# Reviewing an antibody Fv against a DUF1127 domain-containing protein

The starting design was an antibody Fv set against the largely helical C-terminal half of a DUF1127 domain-containing protein from Rhodobacterales.

Target sequence: MSISSTHNDTALGDLKHKFASAFQTIAESWNTYRRKRQAYTTTFAELAGLSARDLADLGFSRGDIRRVAREAAEMV

Starting design: VH: EVQLQQSGGELAKPGASVKMSCKSSGYTFIVTGFHWAKQAAGAGLEWIGYITTFYGDAAYNAAFKGKATLAADKSSSTAYMAAAALTSEDSAVYYCARLTPTATLYWGQGTTLTVSS VL: DVLMTQAPLTLPVSLGDQASISCRSSQALVDDDGNDYLEWYLQKPGQSPALLIYKASNRASGVPDRFSGSGSGTDFTLKISRVEAEDLGVYYCFQRVQAPKTFGGGTKLEIK

Predicted complex (target, then binder):
């Protein structure tokens, strides 16, 4: 009987679990990125379509739109 | 498609307080503003004030300062209006409205407040 | 405060008639962008106000083309080319160029 063979099988099993966990983490991060990017682009487009009067009613100037869209995306 | 859901009707005694809610659904709820209006039975519409959800800044009609308090919770896209020291003159339907992406106001279904002696 | 005056207060009509409702403001409703921030709402019996016209002349989505808004500055008009039964109710003009935002007193459109 070989302890090396048992350790190699255990090590291979541990490596497979680490890869599966890494893929899951990457997939979750990518989905989070996609949601935030979509929230940014949607928010930006909606604010960009407003007049200065409507932006002022929300507390913004036109120069604020990019910052506000980033802040809104971070809240997703 | 923007939807507004106002809280249910309230029956209150004179001197009590009430808090009503207005929940918006759709995207970009956290960057919007809510307006409130009062309509007593048989009367016209009277603007109470507005609140922005992103910064929580509120502005009031002077006639409602001290009577109405506006608040917003951007995480739930909900605006609130509280009214204190109620009298029979506060009996009315209270409407909320939000600013839409097309720069128009969309009004909710109203919350009926009845203050009975 | 911007005073909004509507006329008439009550407008009796027969179905199929043209109706005309006026709204006069105590101050100009035009903003720096050249738009008049004047809106028209219809409140049908037992319902909340529904937007008909925004920025004085633009029909809201789903509003029939028999509704038209006109005017600028301080004088605004809502016209209904052929009144239908579903058009009955109270019409309000509303300004949101400055706080406090203000409504007109309303015009009740009713069958004579």
């Amino acid at each position: 009987m070989s302890i090396s063979s048992t350790h190699n099988d255990t090590a291979l099993g541990d490596l497979k679990h680490k890869f599966a966990s890494a893929f899951q983490t990457i997939a979750e991060s990518w989905n989070t990125y996609r949601r935030k990017r979509q929230a940014y682009t949607t928010t930006f487009a909606e604010l960009a379509g407003l007049s200065a009067r409507d932006l002022a009613d929300l507390g913004f100037s036109r120069g604020d739109i990019r910052r506000v869209a980033r802040e809104a995306a971070e809240m997703v | 498609e923007v939807q507004l859901q106002q809280s249910g009707g309230e029956l209150a005694k004179p001197g009590a307080s009430v808090k009503m809610s207005c929940k918006s659904s759709g995207y970009t709820f956290i960057v919007t503003g809510f307006h409130w209006a009062k309509q007593a039975a048989g009367a016209g519409l009277e603007w109470i004030g507005y609140i922005t959800t992103f910064y929580g800044d509120a502005a009031y009609n002077a006639a409602f300062k001290g009577k109405a308090t506006l608040a917003a919770d951007k995480s739930s896209s909900t605006a609130y209006m509280a009214a204190a020291a109620l009298t029979s003159e506060d009996s009315a339907v209270y409407y909320c409205a939000r600013l839409t992406p097309t720069a128009t106001l969309y009004w909710g279904q109203g919350t009926t407040l009845t203050v009975s002696s | 405060d911007v005073l909004m005056t509507q006329a008439p207060l009550t407008l009796p009509v027969s179905l199929g008639d043209q109706a005309s409702i006026s709204c006069r403001s105590s101050q100009a409703l035009v903003d720096d962008d050249g738009n008049d921030y004047l809106e028209w709402y219809l409140q049908k019996p037992g319902q909340s106000p529904a937007l008909l016209i925004y920025k004085a002349s633009n029909r809201a989505s789903g509003v029939p083309d028999r509704f038209s808004g006109s005017g600028s500055g301080t004088d605004f008009t809502l016209k209904i080319s052929r009144v239908e039964a579903e058009d009955l109710g109270v019409y309000y003009c509303f300004q949101r160029v400055q706080a406090p935002k203000t409504f007109g007193g309303g015009t009740k459109l009713e069958i004579k």

Residues are numbered sequentially along each chain, not by an antibody scheme. All structures and changes in binding were computed, and none was checked by experiment.

The heavy chain covered a hydrophobic surface: its Val31 lay against target Leu47, Phe60 and Val68, its Thr52 and Leu99 against Leu58, and its Phe54 against Val68 and Glu71. The light chain met a charged stretch, pairing its Asp31 with target Arg53 and its Arg96 with target Asp54 and Asp57. This Fv was the first working design, the baseline for comparing mutations.

## Design 1: heavy-chain tyrosine 27 to phenylalanine, threonine 32 to proline and proline 101 to glycine

Heavy-chain Tyr27 (CDR-H1) and Pro101 (CDR-H3) rested on target Glu46, the tyrosine through a hydrogen bond, while Thr32 (CDR-H1) grazed target Leu58. The mutations were predicted to be tolerated but were not kept.

Phe27 had no lasting contact, Pro32 still grazed Leu58, and Gly101 only brushed target Leu50. Heavy-chain Tyr50 gained a hydrogen bond to the target's Ala56 backbone. The lost Glu46 contacts were apparently dispensable or offset.

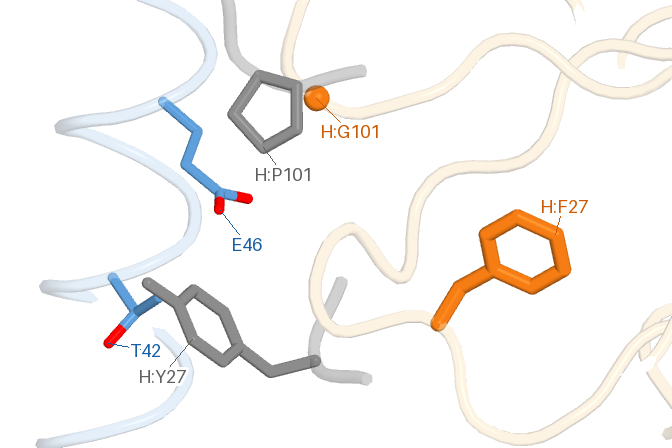
Heavy-chain proline 101 to glycine and tyrosine 27 to phenylalanine near target Thr42 and Glu46, with old side chains gray, new ones orange and target residues blue. In every panel, a dashed line is a polar contact in that particular model; a bond that most other predictions lack is treated as absent in the text.

## Design 2: heavy-chain tyrosine 50 to aspartate and threonine 52 to valine; light-chain aspartate 33 to serine

In CDR-H2, Tyr50 skimmed target Asp57 and Thr52 sat on target Leu58; Asp33 in CDR-L1 just reached target Ser51. This design was predicted to bind more weakly and was dropped.

It could not be placed reliably on the target. Repulsion between the new aspartate and target Asp57 was one possible cause.

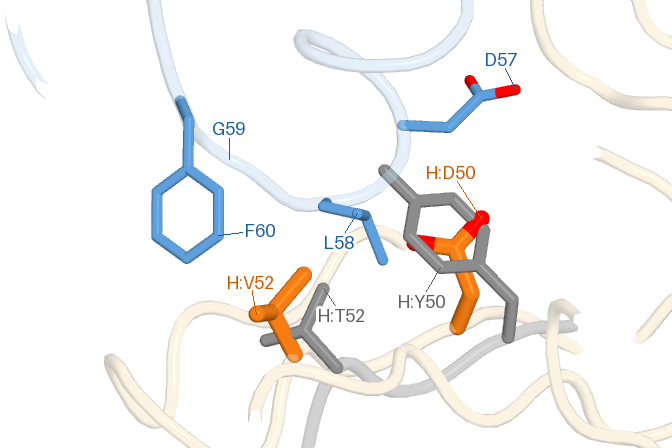
Heavy-chain threonine 52 to valine and tyrosine 50 to aspartate beside target Asp57, Leu58 and Phe60.

## Design 3: heavy-chain phenylalanine 54 to histidine and alanine 103 to leucine; light-chain arginine 96 to proline

Phe54 (CDR-H2) covered target Val68 and Glu71, Ala103 (CDR-H3) touched target Asp54, and Arg96 (CDR-L3) formed salt bridges to target Asp54 and Asp57. The design ranked lower and was set aside.

No dependable pose emerged. Proline cannot form salt bridges and histidine is less hydrophobic than phenylalanine, so both regions of the interface may have suffered.

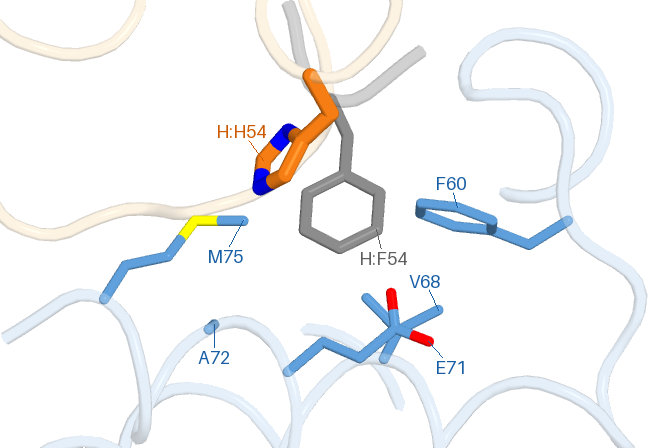
Heavy-chain phenylalanine 54 to histidine, laid onto the earlier design's pose, near target Phe60, Val68 and Glu71.

## Design 4: heavy-chain phenylalanine 54 to tyrosine

This mutation added only a hydroxyl to the ring lying on target Val68 and Glu71. Predicted binding was about unchanged, and the working design stood.

Tyr54 kept that packing, reached target Phe60, and hydrogen-bonded to target Arg67 and Glu71. Losses elsewhere, including the bond from heavy-chain Tyr27 to target Glu46, may have cancelled the benefit.

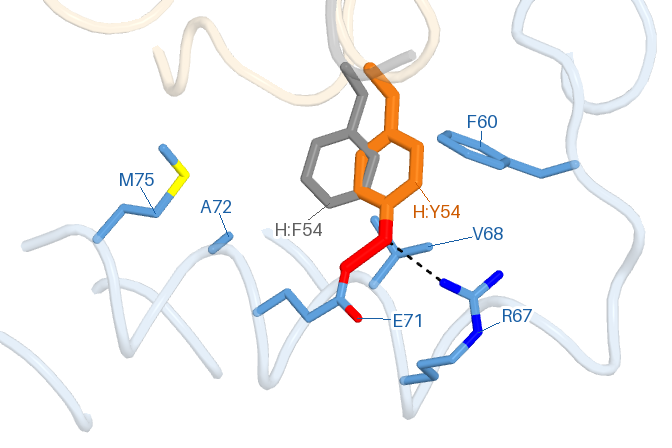
Heavy-chain phenylalanine 54 to tyrosine among target Phe60, Arg67, Val68 and Glu71.

## Design 5: heavy-chain threonine 52 to isoleucine, phenylalanine 54 to tyrosine and proline 101 to glutamate

The original residues touched target Leu58, Val68 with Glu71, and Glu46, respectively. The combination was expected to reduce affinity and was discarded.

Its placement was uncertain. Since Tyr54 alone had been tolerated, suspicion fell on the other mutations: Glu101 may have repelled target Glu46, or the branched Ile52 may have fitted poorly.

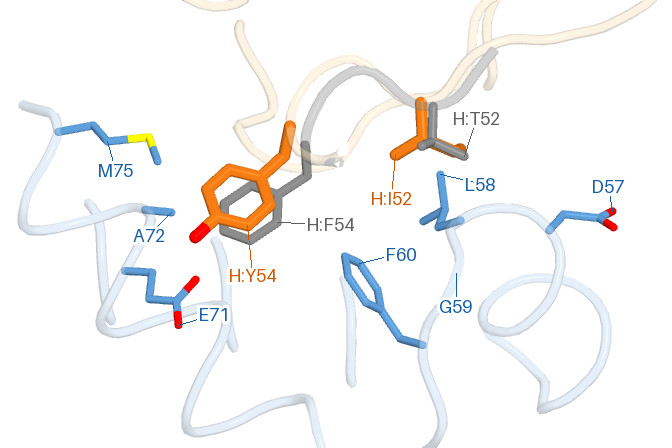
Heavy-chain phenylalanine 54 to tyrosine and threonine 52 to isoleucine, superposed on the earlier pose, near target Leu58, Phe60 and Glu71.

## Design 6: heavy-chain tyrosine 27 to isoleucine, threonine 28 to asparagine and tyrosine 50 to tryptophan

Tyr27 hydrogen-bonded to target Glu46, its neighbor Thr28 made no persistent contact, and Tyr50 skimmed target Asp57. The design ranked about level and was not adopted.

Ile27 leaned on target Thr42, Asn28 hydrogen-bonded to target Thr43 and Glu46, and Trp50 lay against Asp57. The asparagine seemed to take over the tyrosine's polar role.

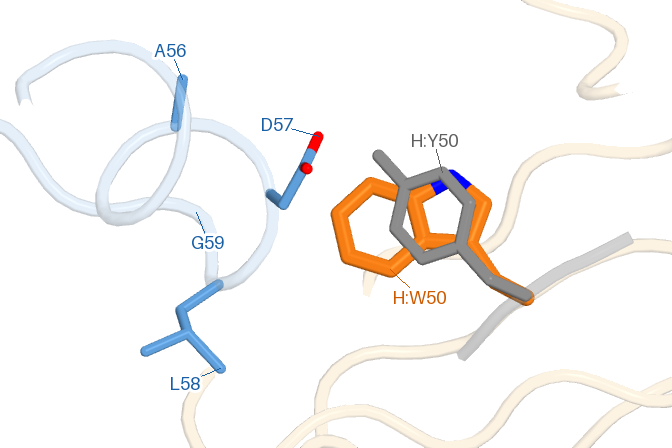
Heavy-chain tyrosine 50 to tryptophan beside target Ala56, Asp57 and Leu58.

## Design 7: heavy-chain phenylalanine 54 to isoleucine; light-chain arginine 96 to glutamate and valine 97 to glutamate

Phe54 covered target Val68 and Glu71. In CDR-L3, Arg96 paired with target Asp54 and Asp57, and the Val97 backbone bonded to target Arg53. These mutations were predicted to impair binding and were rejected.

No trustworthy complex was obtained. The glutamates probably turned attraction to the target's aspartates into repulsion, though losing the aromatic ring could also have mattered.

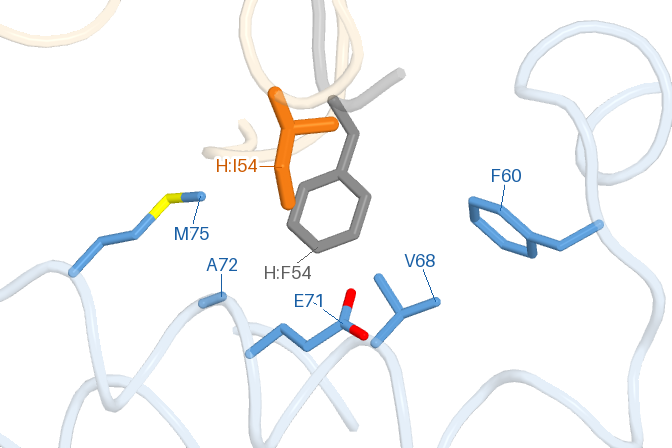
Heavy-chain phenylalanine 54 to isoleucine near target Phe60, Val68 and Glu71.

## Design 8: heavy-chain phenylalanine 54 to tyrosine; light-chain valine 30 to leucine and aspartate 33 to asparagine

Phe54 lay on target Val68 and Glu71. In CDR-L1, Val30 stayed clear of the target and Asp33 just reached target Ser51. This Fv was predicted to bind more tightly and became the working design.

Tyr54 again bonded to target Arg67 and Glu71, Leu30 made no regular contact, and Asn33 brushed target Ser51 and Arg53. Light-chain Tyr37 switched its hydrogen bond from target Ser51 to Asp54, while some CDR-L3 salt bridges were lost. Tyr54 alone had been neutral, so the light-chain mutations probably contributed, perhaps by removing negative charge near the target's aspartates.

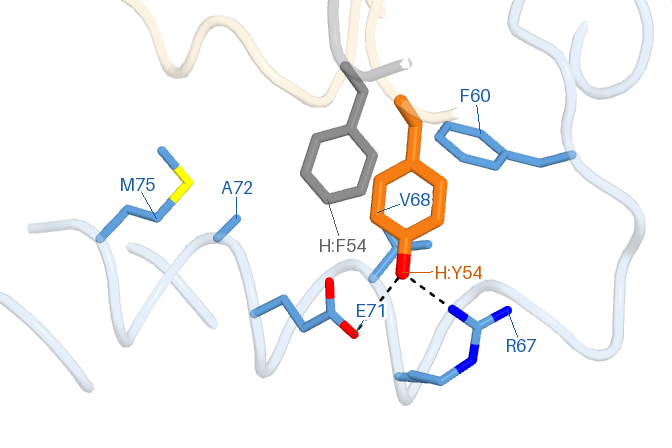
Heavy-chain phenylalanine 54 to tyrosine with target Phe60, Arg67, Val68 and Glu71.

## Design 9: heavy-chain threonine 102 to isoleucine; light-chain tyrosine 37 to arginine and lysine 55 to arginine

Thr102 (CDR-H3) grazed target Glu46 and Leu50. Tyr37 (CDR-L1) lay against target Arg53 and Asp54, hydrogen-bonding to the latter, which also formed a salt bridge with Lys55 (CDR-L2). The mutations were predicted to be severely damaging and were abandoned.

Arg37 took over the salt bridge to Asp54, but Ile102 and Arg55 had no stable contacts. Light-chain Asp31 and Arg96 lost their bonds to target Arg53. Charge pairing apparently could not make up for the disrupted network.

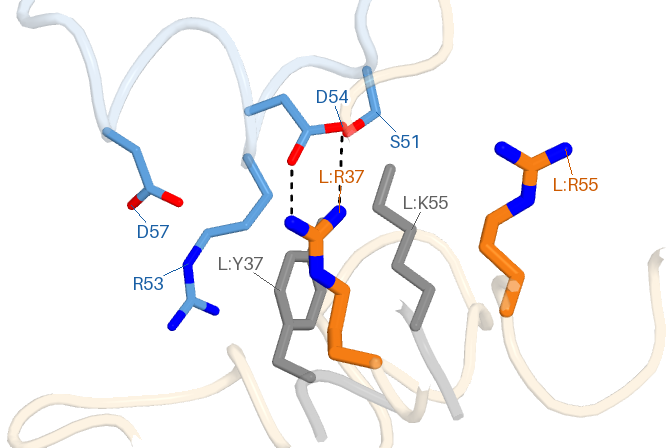
Light-chain tyrosine 37 to arginine and lysine 55 to arginine near target Arg53, Asp54 and Asp57.

## Design 10: heavy-chain tyrosine 27 to isoleucine and leucine 99 to methionine; light-chain tyrosine 37 to phenylalanine

Tyr27 now only skimmed target Glu46, Leu99 (CDR-H3) sat on target Asp57 and Leu58, and Tyr37 bonded to target Asp54. The design ranked far lower and was not kept.

It had no reliable pose. Ile27 had appeared in a tolerated design, which pointed toward the missing Tyr37 hydroxyl or the more flexible Met99.

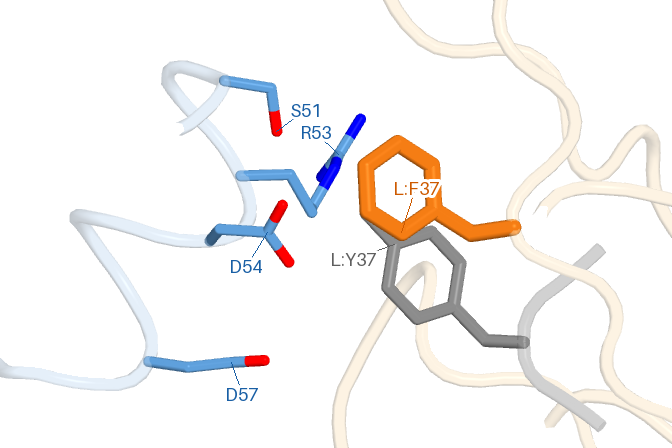
Light-chain tyrosine 37 to phenylalanine beside target Ser51, Arg53 and Asp54.

## Design 11: light-chain valine 97 to phenylalanine

Val97 held target Arg53 through a backbone hydrogen bond. The mutation was predicted to be tolerated, without displacing the working design.

Phe97 preserved that bond and laid its ring against Arg53. Other contacts were reshuffled, and light-chain Asp31 lost its salt bridge to the same arginine, suggesting a roughly even trade.

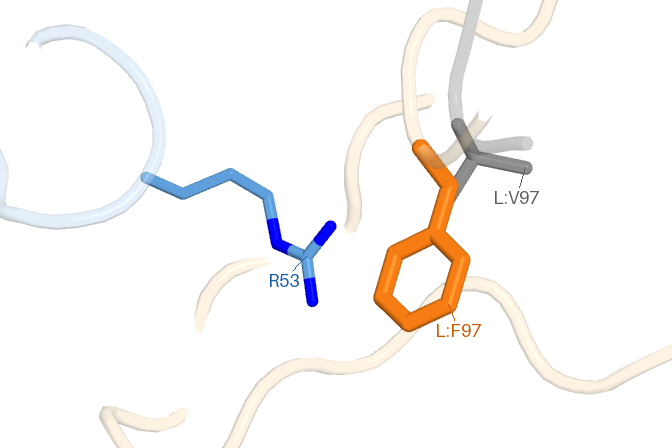
Light-chain valine 97 to phenylalanine next to target Arg53.

## Design 12: light-chain tyrosine 37 to tryptophan

Tyr37 fitted against target Arg53 and Asp54, with a hydrogen bond to the aspartate. With tryptophan there, the Fv was predicted to bind far more weakly and was dropped.

No credible placement was found. This lone mutation showed how sensitive the position was. Together with the arginine and phenylalanine designs, it suggested that the site needed both tyrosine's shape and its hydroxyl.

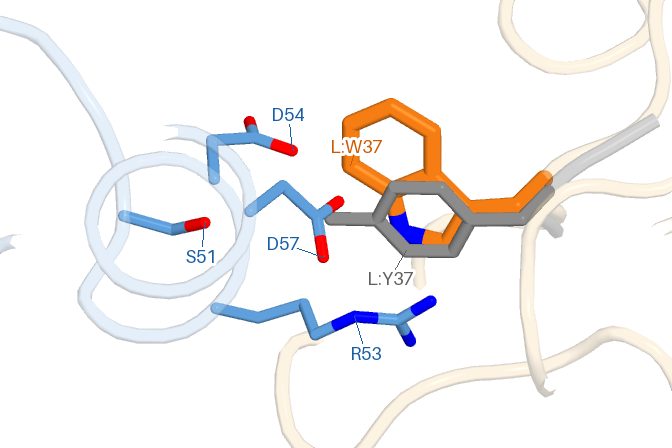
Light-chain tyrosine 37 to tryptophan, overlaid on the earlier design's pose, near target Arg53, Asp54 and Asp57.

## Design 13: heavy-chain threonine 32 to valine and leucine 99 to phenylalanine; light-chain lysine 55 to leucine

Thr32 grazed target Leu58, Leu99 sat on target Asp57 and Leu58, and Lys55 paired with target Asp54. The set was expected to reduce affinity sharply and was discarded.

The pose was unresolved. Leucine could not retain the lysine's salt bridge, and Phe99 may have crowded Leu58, but the effects could not be separated.

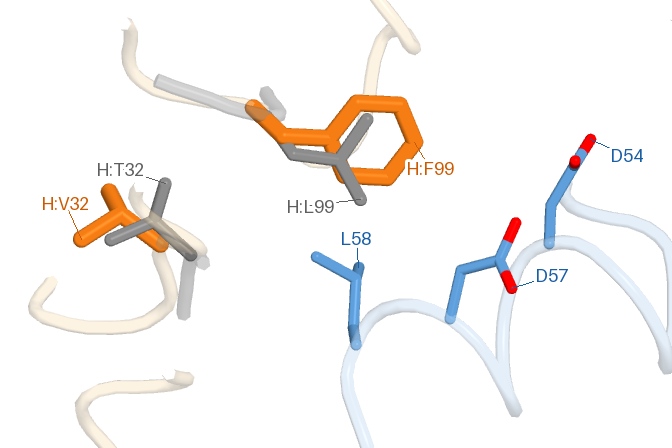
Heavy-chain leucine 99 to phenylalanine and threonine 32 to valine near target Asp54, Asp57 and Leu58.

## Design 14: heavy-chain threonine 32 to serine

This mutation removed a methyl group from a residue in slight contact with target Leu58. It was predicted to improve binding greatly, and the result became the working design.

Ser32 still only grazed Leu58, so its own contacts did not explain the gain. Around it, heavy-chain Tyr27 reached target Met75 as Ile30 left it, Val31 reached target Ala72, and Pro101 reached target Leu47. The smaller side chain may have let the loops settle onto the helices, which neither proline nor valine would have offered.

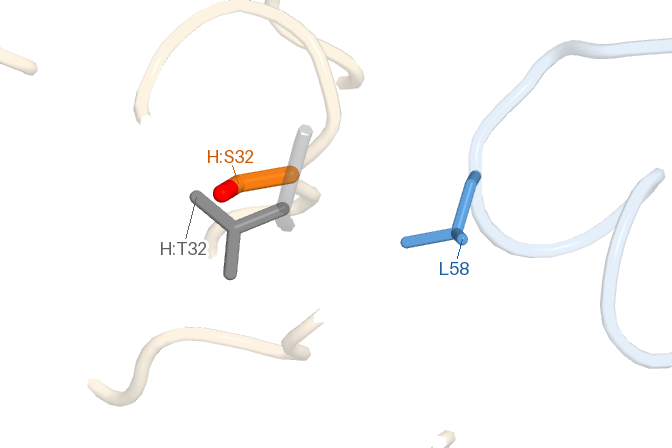
Heavy-chain threonine 32 to serine beside target Leu58.

## Design 15: light-chain valine 97 to phenylalanine

In the new working design, the Val97 backbone still bonded to target Arg53. Phenylalanine left predicted affinity much the same and was not carried forward.

The ring again covered Arg53 and the backbone bond survived. Light-chain Asp31 and Arg96 lost their bonds to that arginine, and light-chain Asn33 its bond to target Ser51, probably offsetting the added packing.

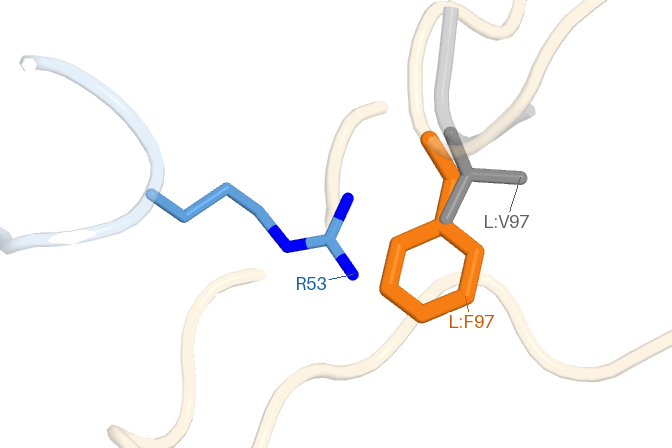
Light-chain valine 97 to phenylalanine alongside target Arg53.

## Design 16: heavy-chain proline 101 to leucine; light-chain valine 97 to phenylalanine and lysine 101 to tyrosine

Pro101 rested on target Glu46 and Leu47. In CDR-L3, Val97 bonded to target Arg53, and Lys101 sat near that residue's like charge. The design ranked about equal, leaving the working design in place.

Leu101 extended to target Thr43, Phe97 kept the backbone bond, and Tyr101 brushed Arg53 and target Asp57. Any relief of repulsion may have been balanced by packing lost at heavy-chain Val31, Thr52 and Thr102.

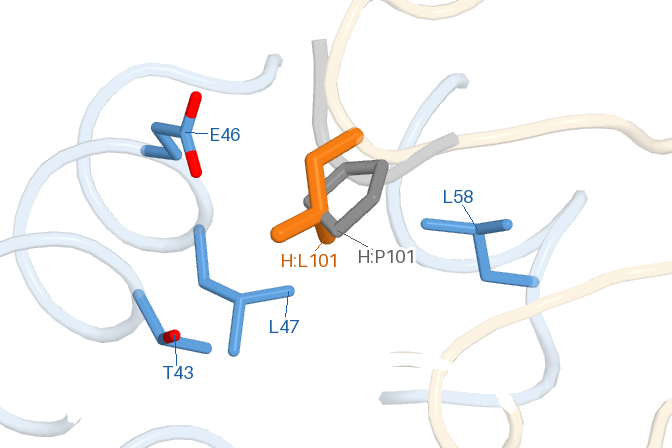
Heavy-chain proline 101 to leucine near target Thr43, Glu46 and Leu47.

## Design 17: heavy-chain threonine 52 to lysine and proline 101 to leucine; light-chain aspartate 31 to tyrosine

Thr52 lay on target Leu58 and Gly59, Pro101 on target Glu46 and Leu47, and Asp31 (CDR-L1) paired with target Arg53. The mutations were predicted to be neutral together and were not retained.

Lys52 kept the packing and bonded to the target's Ala56 backbone, Leu101 again reached target Thr43, and Tyr31 lay against Arg53 in place of the salt bridge. Heavy-chain Tyr55 lost contact with target Phe60, Asp64 and Arg67, possibly cancelling the gains.

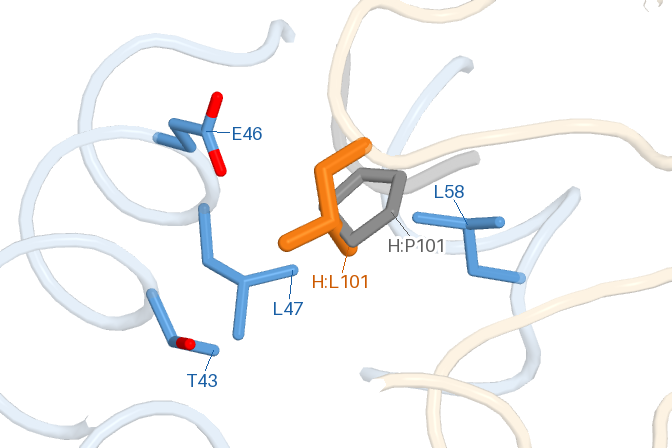
Heavy-chain proline 101 to leucine with target Thr43, Glu46, Leu47 and Leu58.

## The resulting Fv and what the target wants

Design 14 was the best overall, ranking far higher than the start, with a moderately confident predicted interface. It carried heavy-chain Ser32 and Tyr54 and light-chain Leu30 and Asn33.

Final design: VH: EVQLQQSGGELAKPGASVKMSCKSSGYTFIVSGFHWAKQAAGAGLEWIGYITTYYGDAAYNAAFKGKATLAADKSSSTAYMAAAALTSEDSAVYYCARLTPTATLYWGQGTTLTVSS VL: DVLMTQAPLTLPVSLGDQASISCRSSQALLDDNGNDYLEWYLQKPGQSPALLIYKASNRASGVPDRFSGSGSGTDFTLKISRVEAEDLGVYYCFQRVQAPKTFGGGTKLEIK

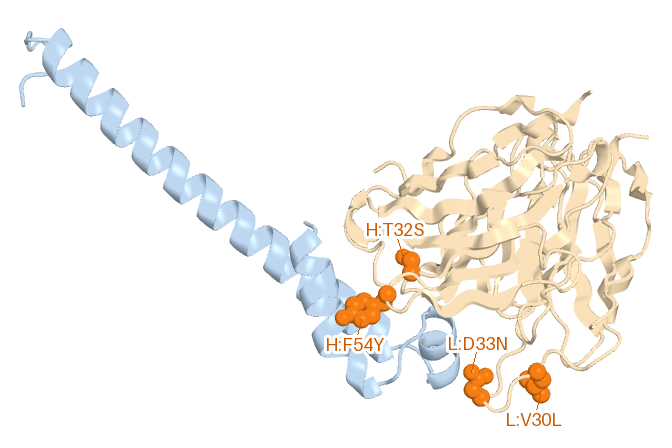
The whole final complex, with the target pale blue, the binder pale orange and side chains that differ from the start as orange spheres.

On the heavy chain, the predictions favored hydrophobic Val31 and Leu99 over the surface formed by target Leu58, Phe60, Val68 and Ala72. Tyrosines at 54 and 55 combined packing on Phe60 with hydrogen bonds to the charged rim of target Asp64, Arg67 and Glu71. A small serine at 32 gave the clearest single gain. Heavy-chain positions 27 and 101 accepted several uncharged side chains.

On the light chain, the predictions favored keeping Tyr37 against target Arg53 and Asp54, with positive Lys55 and Arg96 facing target Asp54 and Asp57. Extra aromatic packing on Arg53 brought no net benefit.

Above all, the predictions argued against replacing light-chain Tyr37. With less certainty, because the mutations came in groups, they also disfavored changing heavy-chain Leu99, removing those light-chain positive charges, or placing acidic side chains near target Glu46, Asp54 and Asp57.